# Designing a minibinder for a GyrI-like protein

The target is a GyrI-like domain-containing protein from Clostridiaceae, possibly a single domain of it, and the starting design is a 72-residue minibinder.

Target: MKYLISGQRAGRKRFFDELYALGQEGKRDIYGLCSPTREDEETFDYGIGVILHEETPVEKVEKLLSQGYRIWETGPATYAVFSCFGEDGGCISEMWGRFFKEFLPQSGYEHTDETDFEIYFEKGAPGLFCELWVPVTVRKKMDKKLFR

Starting design: MSVVRVVFGLLDVSFKDTASEIRRKLRRLIRRFLFPDDDDDDDDDDEFDERLLEGIFAALAQRLYRRLSRSQ

Co-folded model of the target and the binder:
């Protein structure tokens, strides 16, 4: 399966700079944020938002916060990025299945318990439903260090 | 700047929510971002935000799948 690792080719700074630049072009790309699993297990938070542009006045940001909106930042996390092509959300569900069954067993990465997200582009590639950004970390192989 | 910031609203999703309930919650939440001056639409109006609705359903399905995979 095709995928991209954030920060793998051009370094972490350049990859996040590209994501930031997309948000600064005035596009209304929609971000769907999936919080970590909660202990109650009957509900979870799903955040829906847009890029907070760097030039946004402080007064507007404060007004949004006072209305109950929140701010999320990309962390120092590494992401596996998947392009989901399809006409409906079935392609997202299929991609999650492939992530667990194809990507994780052979990639050398582990899934972390951090926020994952989708990006729904205002002007995306033809047939592109969304990008799926899944937080991952390099799998540690401590058993190999214990063998002689 | 290497950090991207997202301003967002929370959609409190229950596995018991119907599609109509999720649609109503979703419409209320994103009118501020997509249609700030259009408050007369109701939730049976059109294919408004079909991609977002499908994404929410996919997120629900993914959460169930992860729970089942982690429980054992």
């Amino acid at each position: 399966m095709k995928y991209l690792i954030s920060g793998q080719r051009a370094g972490r700074k350049r990859f996040f700079d590209e994501l930031y630049a997309l948000g600064q072009e005035g596009k209304r790309d929609i971000y769907g944020l999936c919080s970590p699993t909660r202990e109650d297990e009957e509900t979870f938070d799903y955040g829906i938002g847009v890029i907070l542009h760097e030039e946004t006045p402080v007064e507007k940001v404060e007004k949004l916060l006072s209305q109950g909106y929140r701010i999320w930042e990309t962390g120092p996390a590494t992401y596996a990025v998947f392009s989901c092509f399809g006409e409906d959300g079935g392609c997202i569900s299929e991609m999650w299945g492939r992530f667990f069954k194809e990507f994780l067993p052979q990639s050398g990465y582990e899934h972390t318990d951090e926020t994952d997200f989708e990006i729904y582009f205002e002007k995306g590639a033809p047939g592109l439903f969304c990008e799926l950004w899944v937080p991952v970390t390099v799998r540690k192989k401590m058993d190999k260090k214990l063998f002689r | 700047m290497s950090v991207v910031r997202v301003v967002f609203g929370l959609l409190d999703v229950s596995f018991k929510d119907t599609a109509s309930e999720i649609r109503r919650k979703l419409r209320r939440l994103i009118r501020r971002f997509l249609f700030p001056d259009d408050d007369d639409d109701d939730d049976d109006d059109d294919e408004f935000d079909e991609r977002l609705l499908e994404g929410i359903f996919a997120a629900l399905a993914q959460r169930l799948y992860r729970r089942l995979s982690r429980s054992q």

All structures and changes in binding described here come from computation, not measurement.

The binder's opening strand runs between two target strands, making backbone hydrogen bonds with Phe44 through Leu52 on one side and Arg70 through Thr74 on the other. Its first helix rests on the target's Ile48 and Tyr69, and its second stretches from the target's Tyr120 to Trp96 and Phe100. Swaps always name binder residues, and each mutant is compared with the parent sequence, the best design so far.

## 1. Leu11Met/Asp37Val/Gln62Glu

Strand residue Leu11 pairs with and packs against the target's Tyr46, loop residue Asp37 has no steady partner, and Gln62 in the second helix touches the target's Trp96. Judged against the parent sequence, this mutant's predicted hold is firmer, and all three swaps carry forward.

Met11 keeps leucine's contacts, Val37 stays clear, and Glu62 adds the target's Ser93. The binder's N-terminal end also gains the target's Pro76 and Phe117, though some strand packing is lost. No single swap can take the credit.

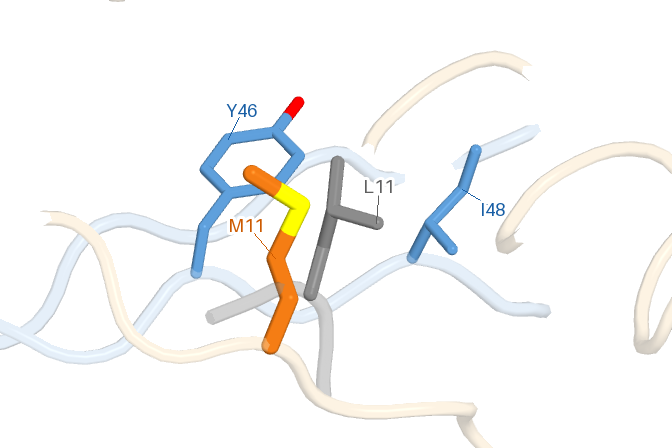
Leu11Met beside the target's Tyr46 and Ile48, with the old side chain gray, the new one orange and target residues blue. Dashes in these pictures mark polar contacts in a single prediction; some don't hold up in repeat predictions, and the text doesn't count them.

## 2. Ser2Trp/Arg5Met/Arg51Asn

On the strand, Ser2 contacts the target's Ala77 and Tyr79, and Arg5 its Leu52 and Glu73. Arg51, in the second helix, grazes the target's Phe129. In silico, affinity declines relative to the parent sequence.

The mutant has no reliable pose, so contacts cannot explain the loss.

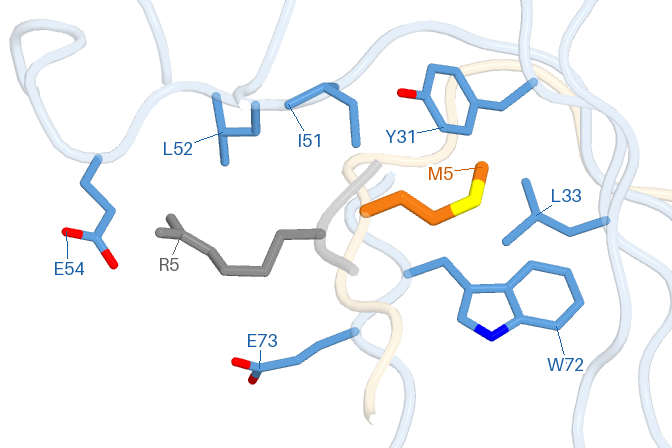
Arg5Met, laid onto the parent's pose, near the target's Leu52 and Glu73.

## 3. Met1Asn/Val7Ile/Phe33Leu

Met1 touches the target's Pro76 and Ala77, strand residue Val7 its Leu52, Leu64 and Tyr69, and first-helix Phe33 its Gly68 and Tyr69. With these swaps, the predicted association deteriorates.

Asn1 lets go, Ile7 loses the target's Tyr69, and Leu33 reaches its Ile48 and Gly49 while losing a backbone hydrogen bond to Tyr69. A poorer fit around that tyrosine may contribute.

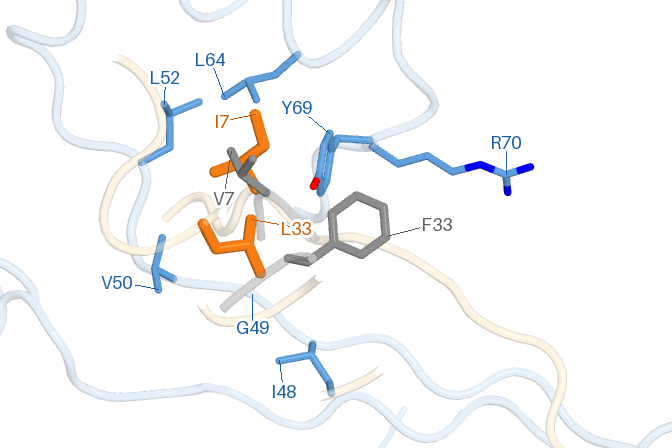
Val7Ile and Phe33Leu near the target's Ile48, Leu64 and Tyr69.

## 4. Val4Thr/Arg66Leu/Arg67Asn

Val4 pairs with the target's Thr74 and packs against its Tyr31 and Phe117. In the second helix, Arg66 touches the target's Phe100 and Arg67 forms a salt bridge with its Glu41. In a word, the prediction is worse.

No dependable complex emerges. Placing a hydroxyl among aromatic rings could be costly, as could removing the salt bridge.

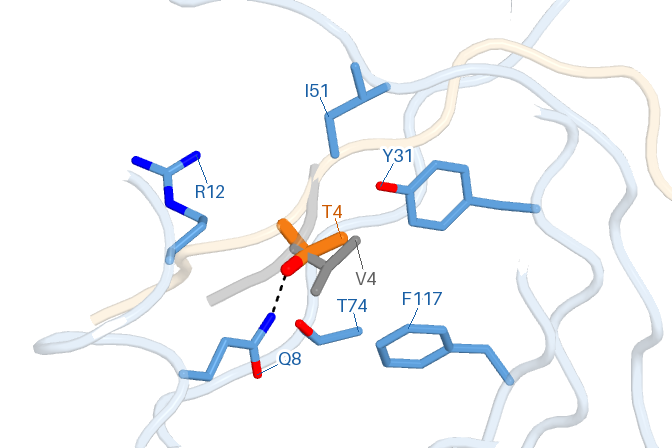
Val4Thr near the target's Tyr31, Thr74 and Phe117.

## 5. Phe8Val/Asp12Arg/Leu52Ala

Phe8 lies among the target's Gly47, Ile48 and Arg70 through Trp72. Further along the strand, Asp12 forms a salt bridge with the target's Arg38 but sits near its Asp45. Second-helix Leu52 touches the target's Ile30 and Tyr120. The modelled hold is far firmer than the parent's, and this mutant becomes the parent sequence.

Val8 keeps the backbone pairing and most of the packing, while Ala52 has no steady contact here. Arg12 reverses the charge relationships, bridging to the target's Asp45 while lying near its Arg38, and packs on its Thr43. Valine's preference for strands and the new salt bridge are both plausible contributors.

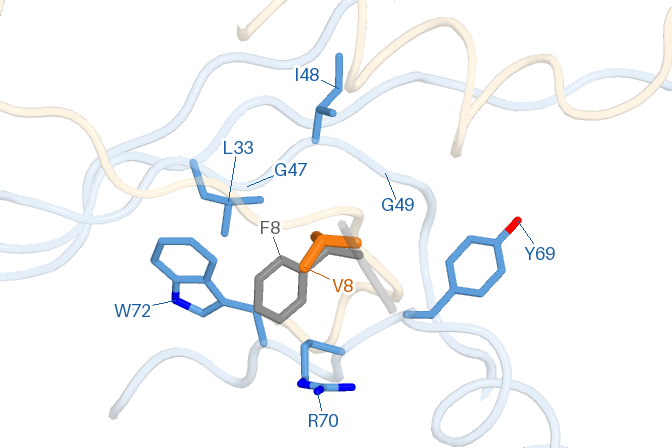
Phe8Val among the target's Gly47, Ile48, Arg70 and Trp72.

## 6. Val8Tyr/Leu10Ala/Pro36Gly

Val8 and Leu10 both pack against the target's Arg70 and Trp72, while Pro36, in the first helix, brushes its Tyr69. Computed affinity falls below that of the parent sequence.

Tyr8 trades the target's Ile48 for Ile71, Ala10 loses leucine's packing, and Gly36 has no steady partner. Alanine is probably too short to cover this patch.

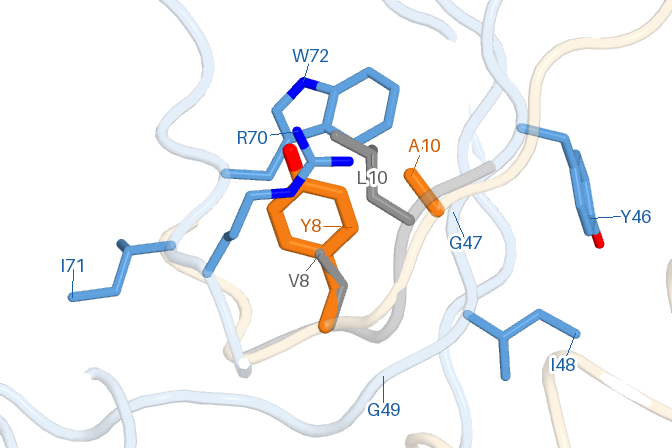
Val8Tyr and Leu10Ala near the target's Gly47, Arg70 and Trp72.

## 7. Arg63Tyr

Arg63, in the second helix, packs against the target's Cys34 and Phe44, hydrogen-bonds to its Ser35 backbone and forms a salt bridge with its Asp116. With Arg63Tyr, the association is predicted to weaken.

Tyr63 keeps the target's Cys34, adds Ile92 and Trp96, and hydrogen-bonds to the latter. This lone swap suggests that the new contacts cannot replace arginine's charge and backbone bond.

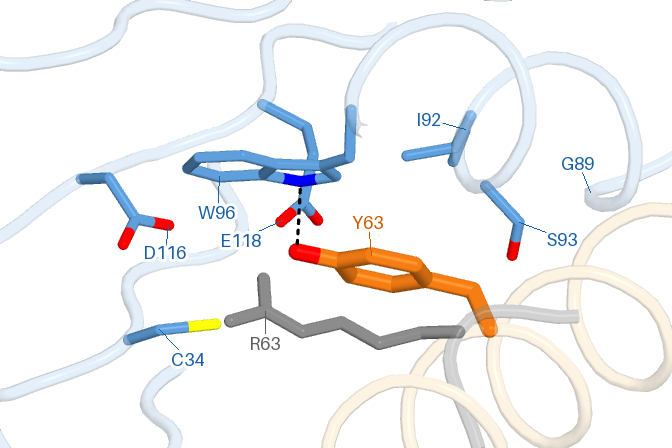
Arg63Tyr, with the old binder laid onto the new pose, near the target's Cys34, Trp96 and Asp116.

## 8. Pro36Glu

Pro36 makes only glancing contact with the target's Tyr69. The one-word prediction for Pro36Glu is better, so it joins the parent sequence.

Glu36 packs against that tyrosine, and the binder's Val8 and Arg67 gain the target's Gly49 and Glu39, respectively. Glutamate's reach probably helps, and it suits a helix better than proline does.

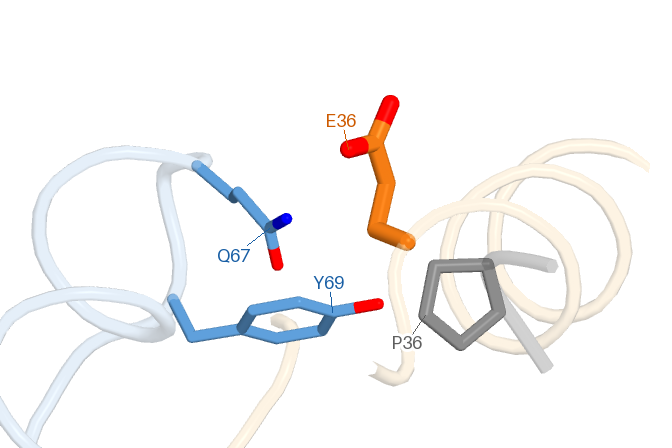
Pro36Glu, with the old binder laid onto the new pose, beside the target's Gln67 and Tyr69.

## 9. Leu10Trp/Phe48Tyr/Ala52Gly

Leu10 rests on the target's Arg70 and Trp72. In the second helix, Phe48 touches the target's Arg28, Ile30 and Tyr120 through Glu122, and Ala52 now reaches its Ile30 and Tyr120. Against the parent sequence, the predicted hold is looser.

Trp10 adds the target's Asp45, but the pose shifts and Tyr48 and Gly52 both disengage. Loss of this helical anchor is a likely cause.

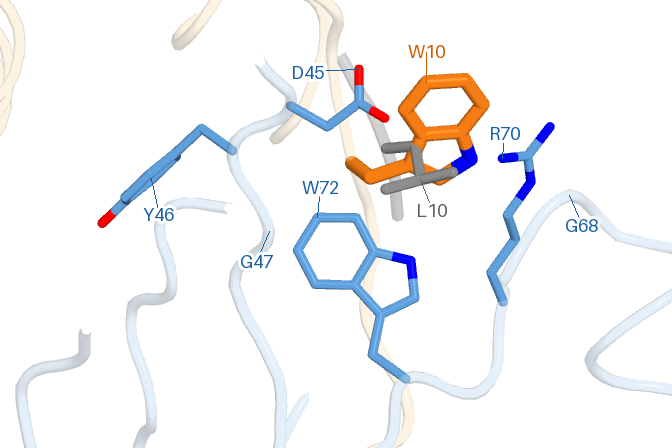
Leu10Trp near the target's Asp45, Arg70 and Trp72.

## 10. Val6Thr

Val6 pairs with the target's Trp72 and packs against its Tyr31, Leu33, Gly49 and Val50. In silico, affinity is on par with the parent sequence, which stays unchanged.

Thr6 loses the target's Leu33 and Gly49 but gains Ile51 and a side-chain hydrogen bond to the Trp72 backbone. Its valine-like shape and extra bond may offset the lost packing.

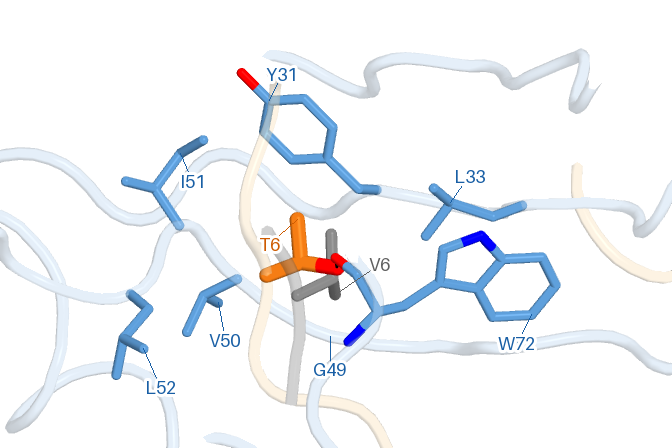
Val6Thr near the target's Tyr31, Val50 and Trp72.

## 11. Met11Pro/Ala58Gly/Arg66Tyr

Met11 pairs with the target's Tyr46, while second-helix Ala58 and Arg66 touch its Gly89 and Phe100, respectively. With these swaps, the modelled association deteriorates sharply.

No pose can be trusted. Proline lacks the amide hydrogen used in strand pairing and glycine destabilizes helices, so both are suspects.

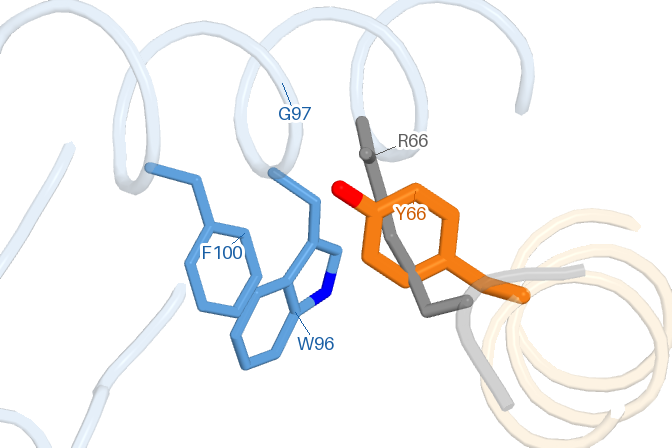
Arg66Tyr near the target's Trp96, Gly97 and Phe100.

## 12. Ser2Arg/Val7Leu/Glu36Gly

Ser2 contacts the target's Ala77 and Tyr79, Val7 its Val50, Leu52 and Leu64, and Glu36 its Tyr69. Summed up in a word, the computed result is worse.

Arg2 adds the target's Trp133, Leu7 exchanges Leu52 for Tyr69, and Gly36 leaves Tyr69. Giving up the helpful glutamate probably contributes.

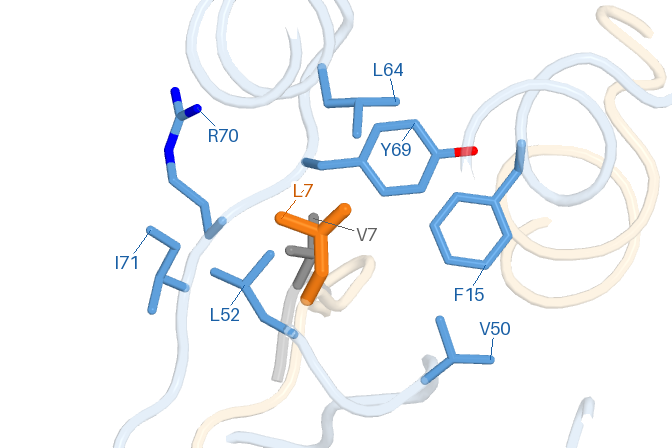
Val7Leu near the target's Leu52, Leu64 and Tyr69.

## 13. Leu10Ser/Arg51Leu/Arg70Phe

Leu10 covers the target's Arg70 and Trp72, and Arg51 now hydrogen-bonds to its Phe121 backbone and touches Phe129. The binder's own Arg70, near the C-terminus, has no steady partner. The mutant's expected hold is looser than the parent's.

The pose shifts, Ser10 only skims the target, and Leu51 and Phe70 make no lasting contact. Lost packing and a lost hydrogen bond may both matter.

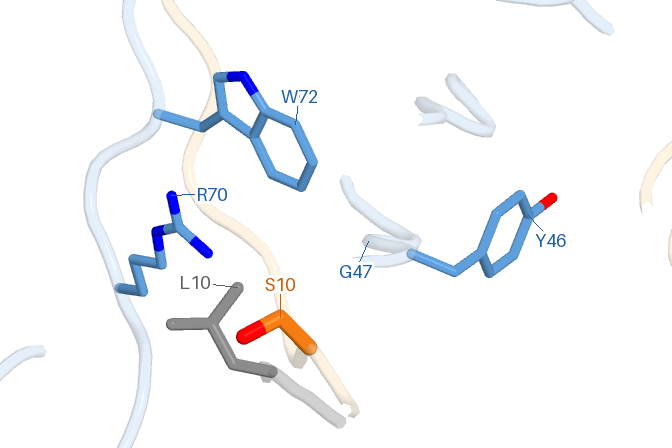
Leu10Ser near the target's Tyr46, Arg70 and Trp72.

## 14. Arg5Glu/Arg32Ile/Arg51Asn

Arg5 forms a salt bridge with the target's Glu73, first-helix Arg32 bonds through its backbone to the target's Tyr69, and Arg51 holds the target's Phe121 and Phe129. Computed affinity drops far below the parent's.

Ile32 keeps its bond and adds packing, but Glu5 puts like charge beside the target's Glu73 and Asn51 loses the bond to Phe121. Repulsion is a likely part of the cost.

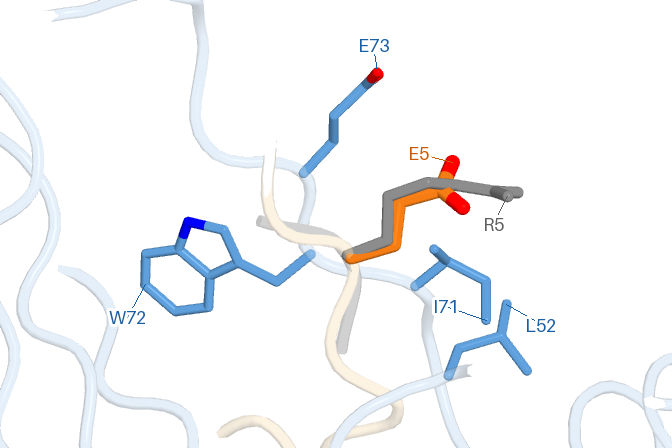
Arg5Glu near the target's Leu52 and Glu73.

## 15. Met1Gly

Met1 lies against the target's Pro76 and Ala77. With Met1Gly, the predicted association holds level, and the parent sequence is retained.

Gly1 scarcely reaches either residue, so this terminal packing seems dispensable.

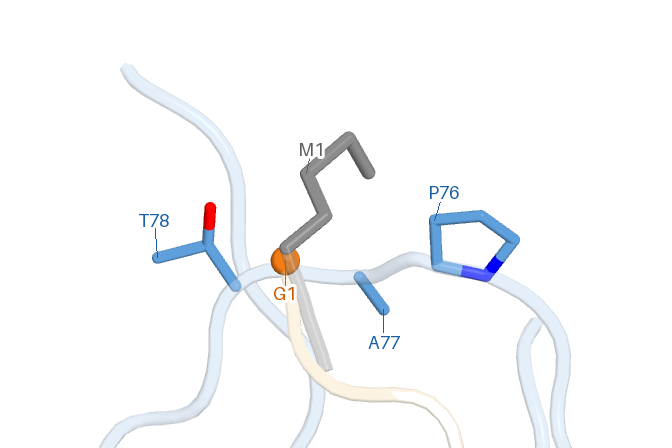
Met1Gly beside the target's Pro76, Ala77 and Thr78.

## 16. Gly9Tyr/Leu60Met/Arg66Lys

Strand residue Gly9 pairs with the target's Ile48. In the second helix, Leu60 packs against the target's Phe44 and Tyr46, and Arg66 against its Phe100. The prediction, in a word, is worse.

Tyr9 keeps the pairing and adds the target's Gly68, but Met60 loses Tyr46 and Lys66 leaves Phe100. Reduced contact with these rings may explain the decline.

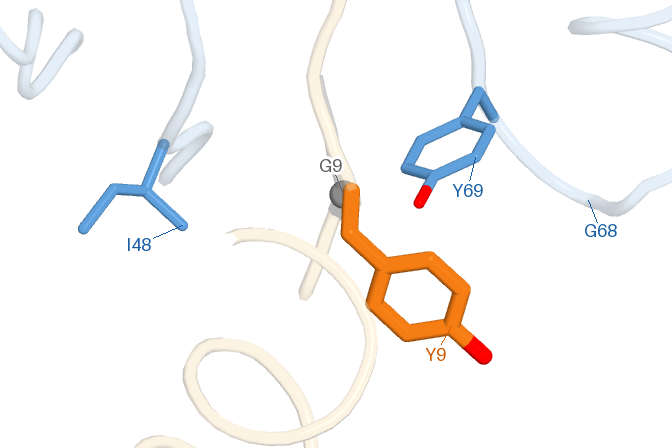
Gly9Tyr near the target's Ile48, Gly68 and Tyr69.

## 17. Val8Trp/Gly9Tyr/Arg51Leu

Val8 and Gly9 pair with the target's Arg70 and Ile48, respectively, and Arg51 bonds to its Phe121. Judged against the parent sequence, the modelled hold is far looser.

No convincing pose is found. Adjacent large rings could crowd the paired strands, although the arginine is also gone.

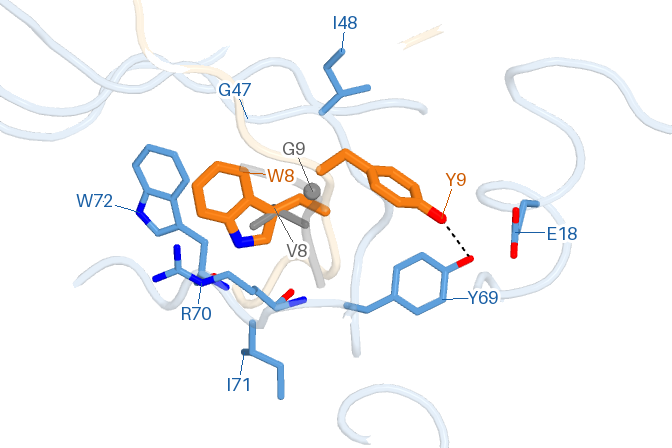
Val8Trp and Gly9Tyr near the target's Ile48, Tyr69 and Trp72.

## 18. Gly9Met/Leu10Ile/Ser14Tyr

Gly9 pairs with the target's Ile48, Leu10 touches its Arg70 and Trp72, and Ser14, at the strand's end, brushes its Glu42 and Thr43. In silico, affinity is about equal to the parent's, and the swaps are not kept.

Met9 adds the target's Phe15 and Tyr69, Ile10 adds Asp45, and Tyr14 packs on Thr43. The binder's Arg63 loses its salt bridge, which may cancel these gains.

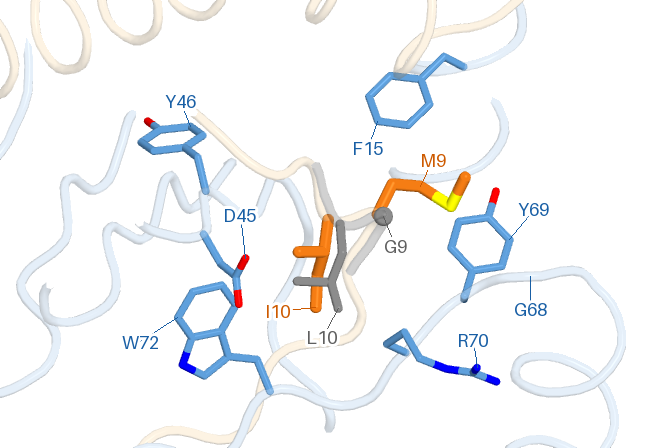
Leu10Ile and Gly9Met near the target's Phe15, Tyr69 and Trp72.

## The resulting design

The best design is mutant 8, which carries Phe8Val/Leu11Met/Asp12Arg/Pro36Glu/Asp37Val/Leu52Ala/Gln62Glu. It is predicted to bind far better than the starting design, with a confidently modelled interface.

Final design: MSVVRVVVGLMRVSFKDTASEIRRKLRRLIRRFLFEVDDDDDDDDDEFDERALEGIFAALAERLYRRLSRSQ

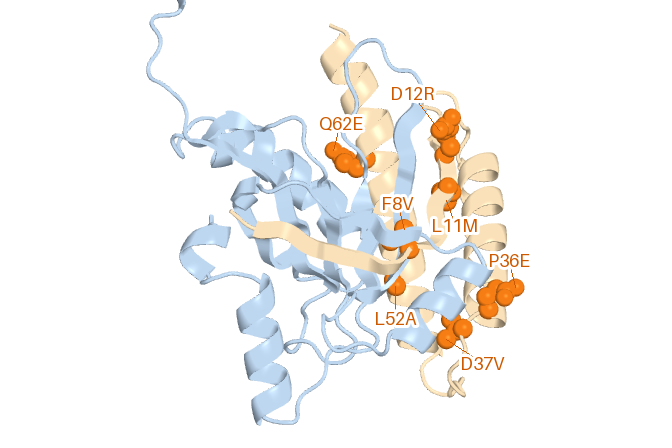
The final complex, with the target pale blue, the binder pale orange and side chains that differ from the start as orange spheres.

## What this target wants

The predictions favor a continuous binder strand paired on both sides, with valine at positions 4, 7 and 8, valine or threonine at 6, and a medium aliphatic side chain at 10. Arginines at 5 and 12 complement the target's Glu73 and Asp45.

In the helices, the predictions favor Glu36 against the target's Tyr69, Phe48 and Ala52 against its Ile30 and Tyr120, and Leu60 against its Phe44 and Tyr46. They favor arginines at 51, 63 and 66, facing the target's Phe121, Asp116 and Phe100, respectively. Of these helical preferences, only those at 36 and 63 rest on single swaps.

Grouped swaps point, less certainly, to avoiding proline within the strand, glycine in the helices, an acid at 5, large rings at 8 or 9, and very small side chains at 10.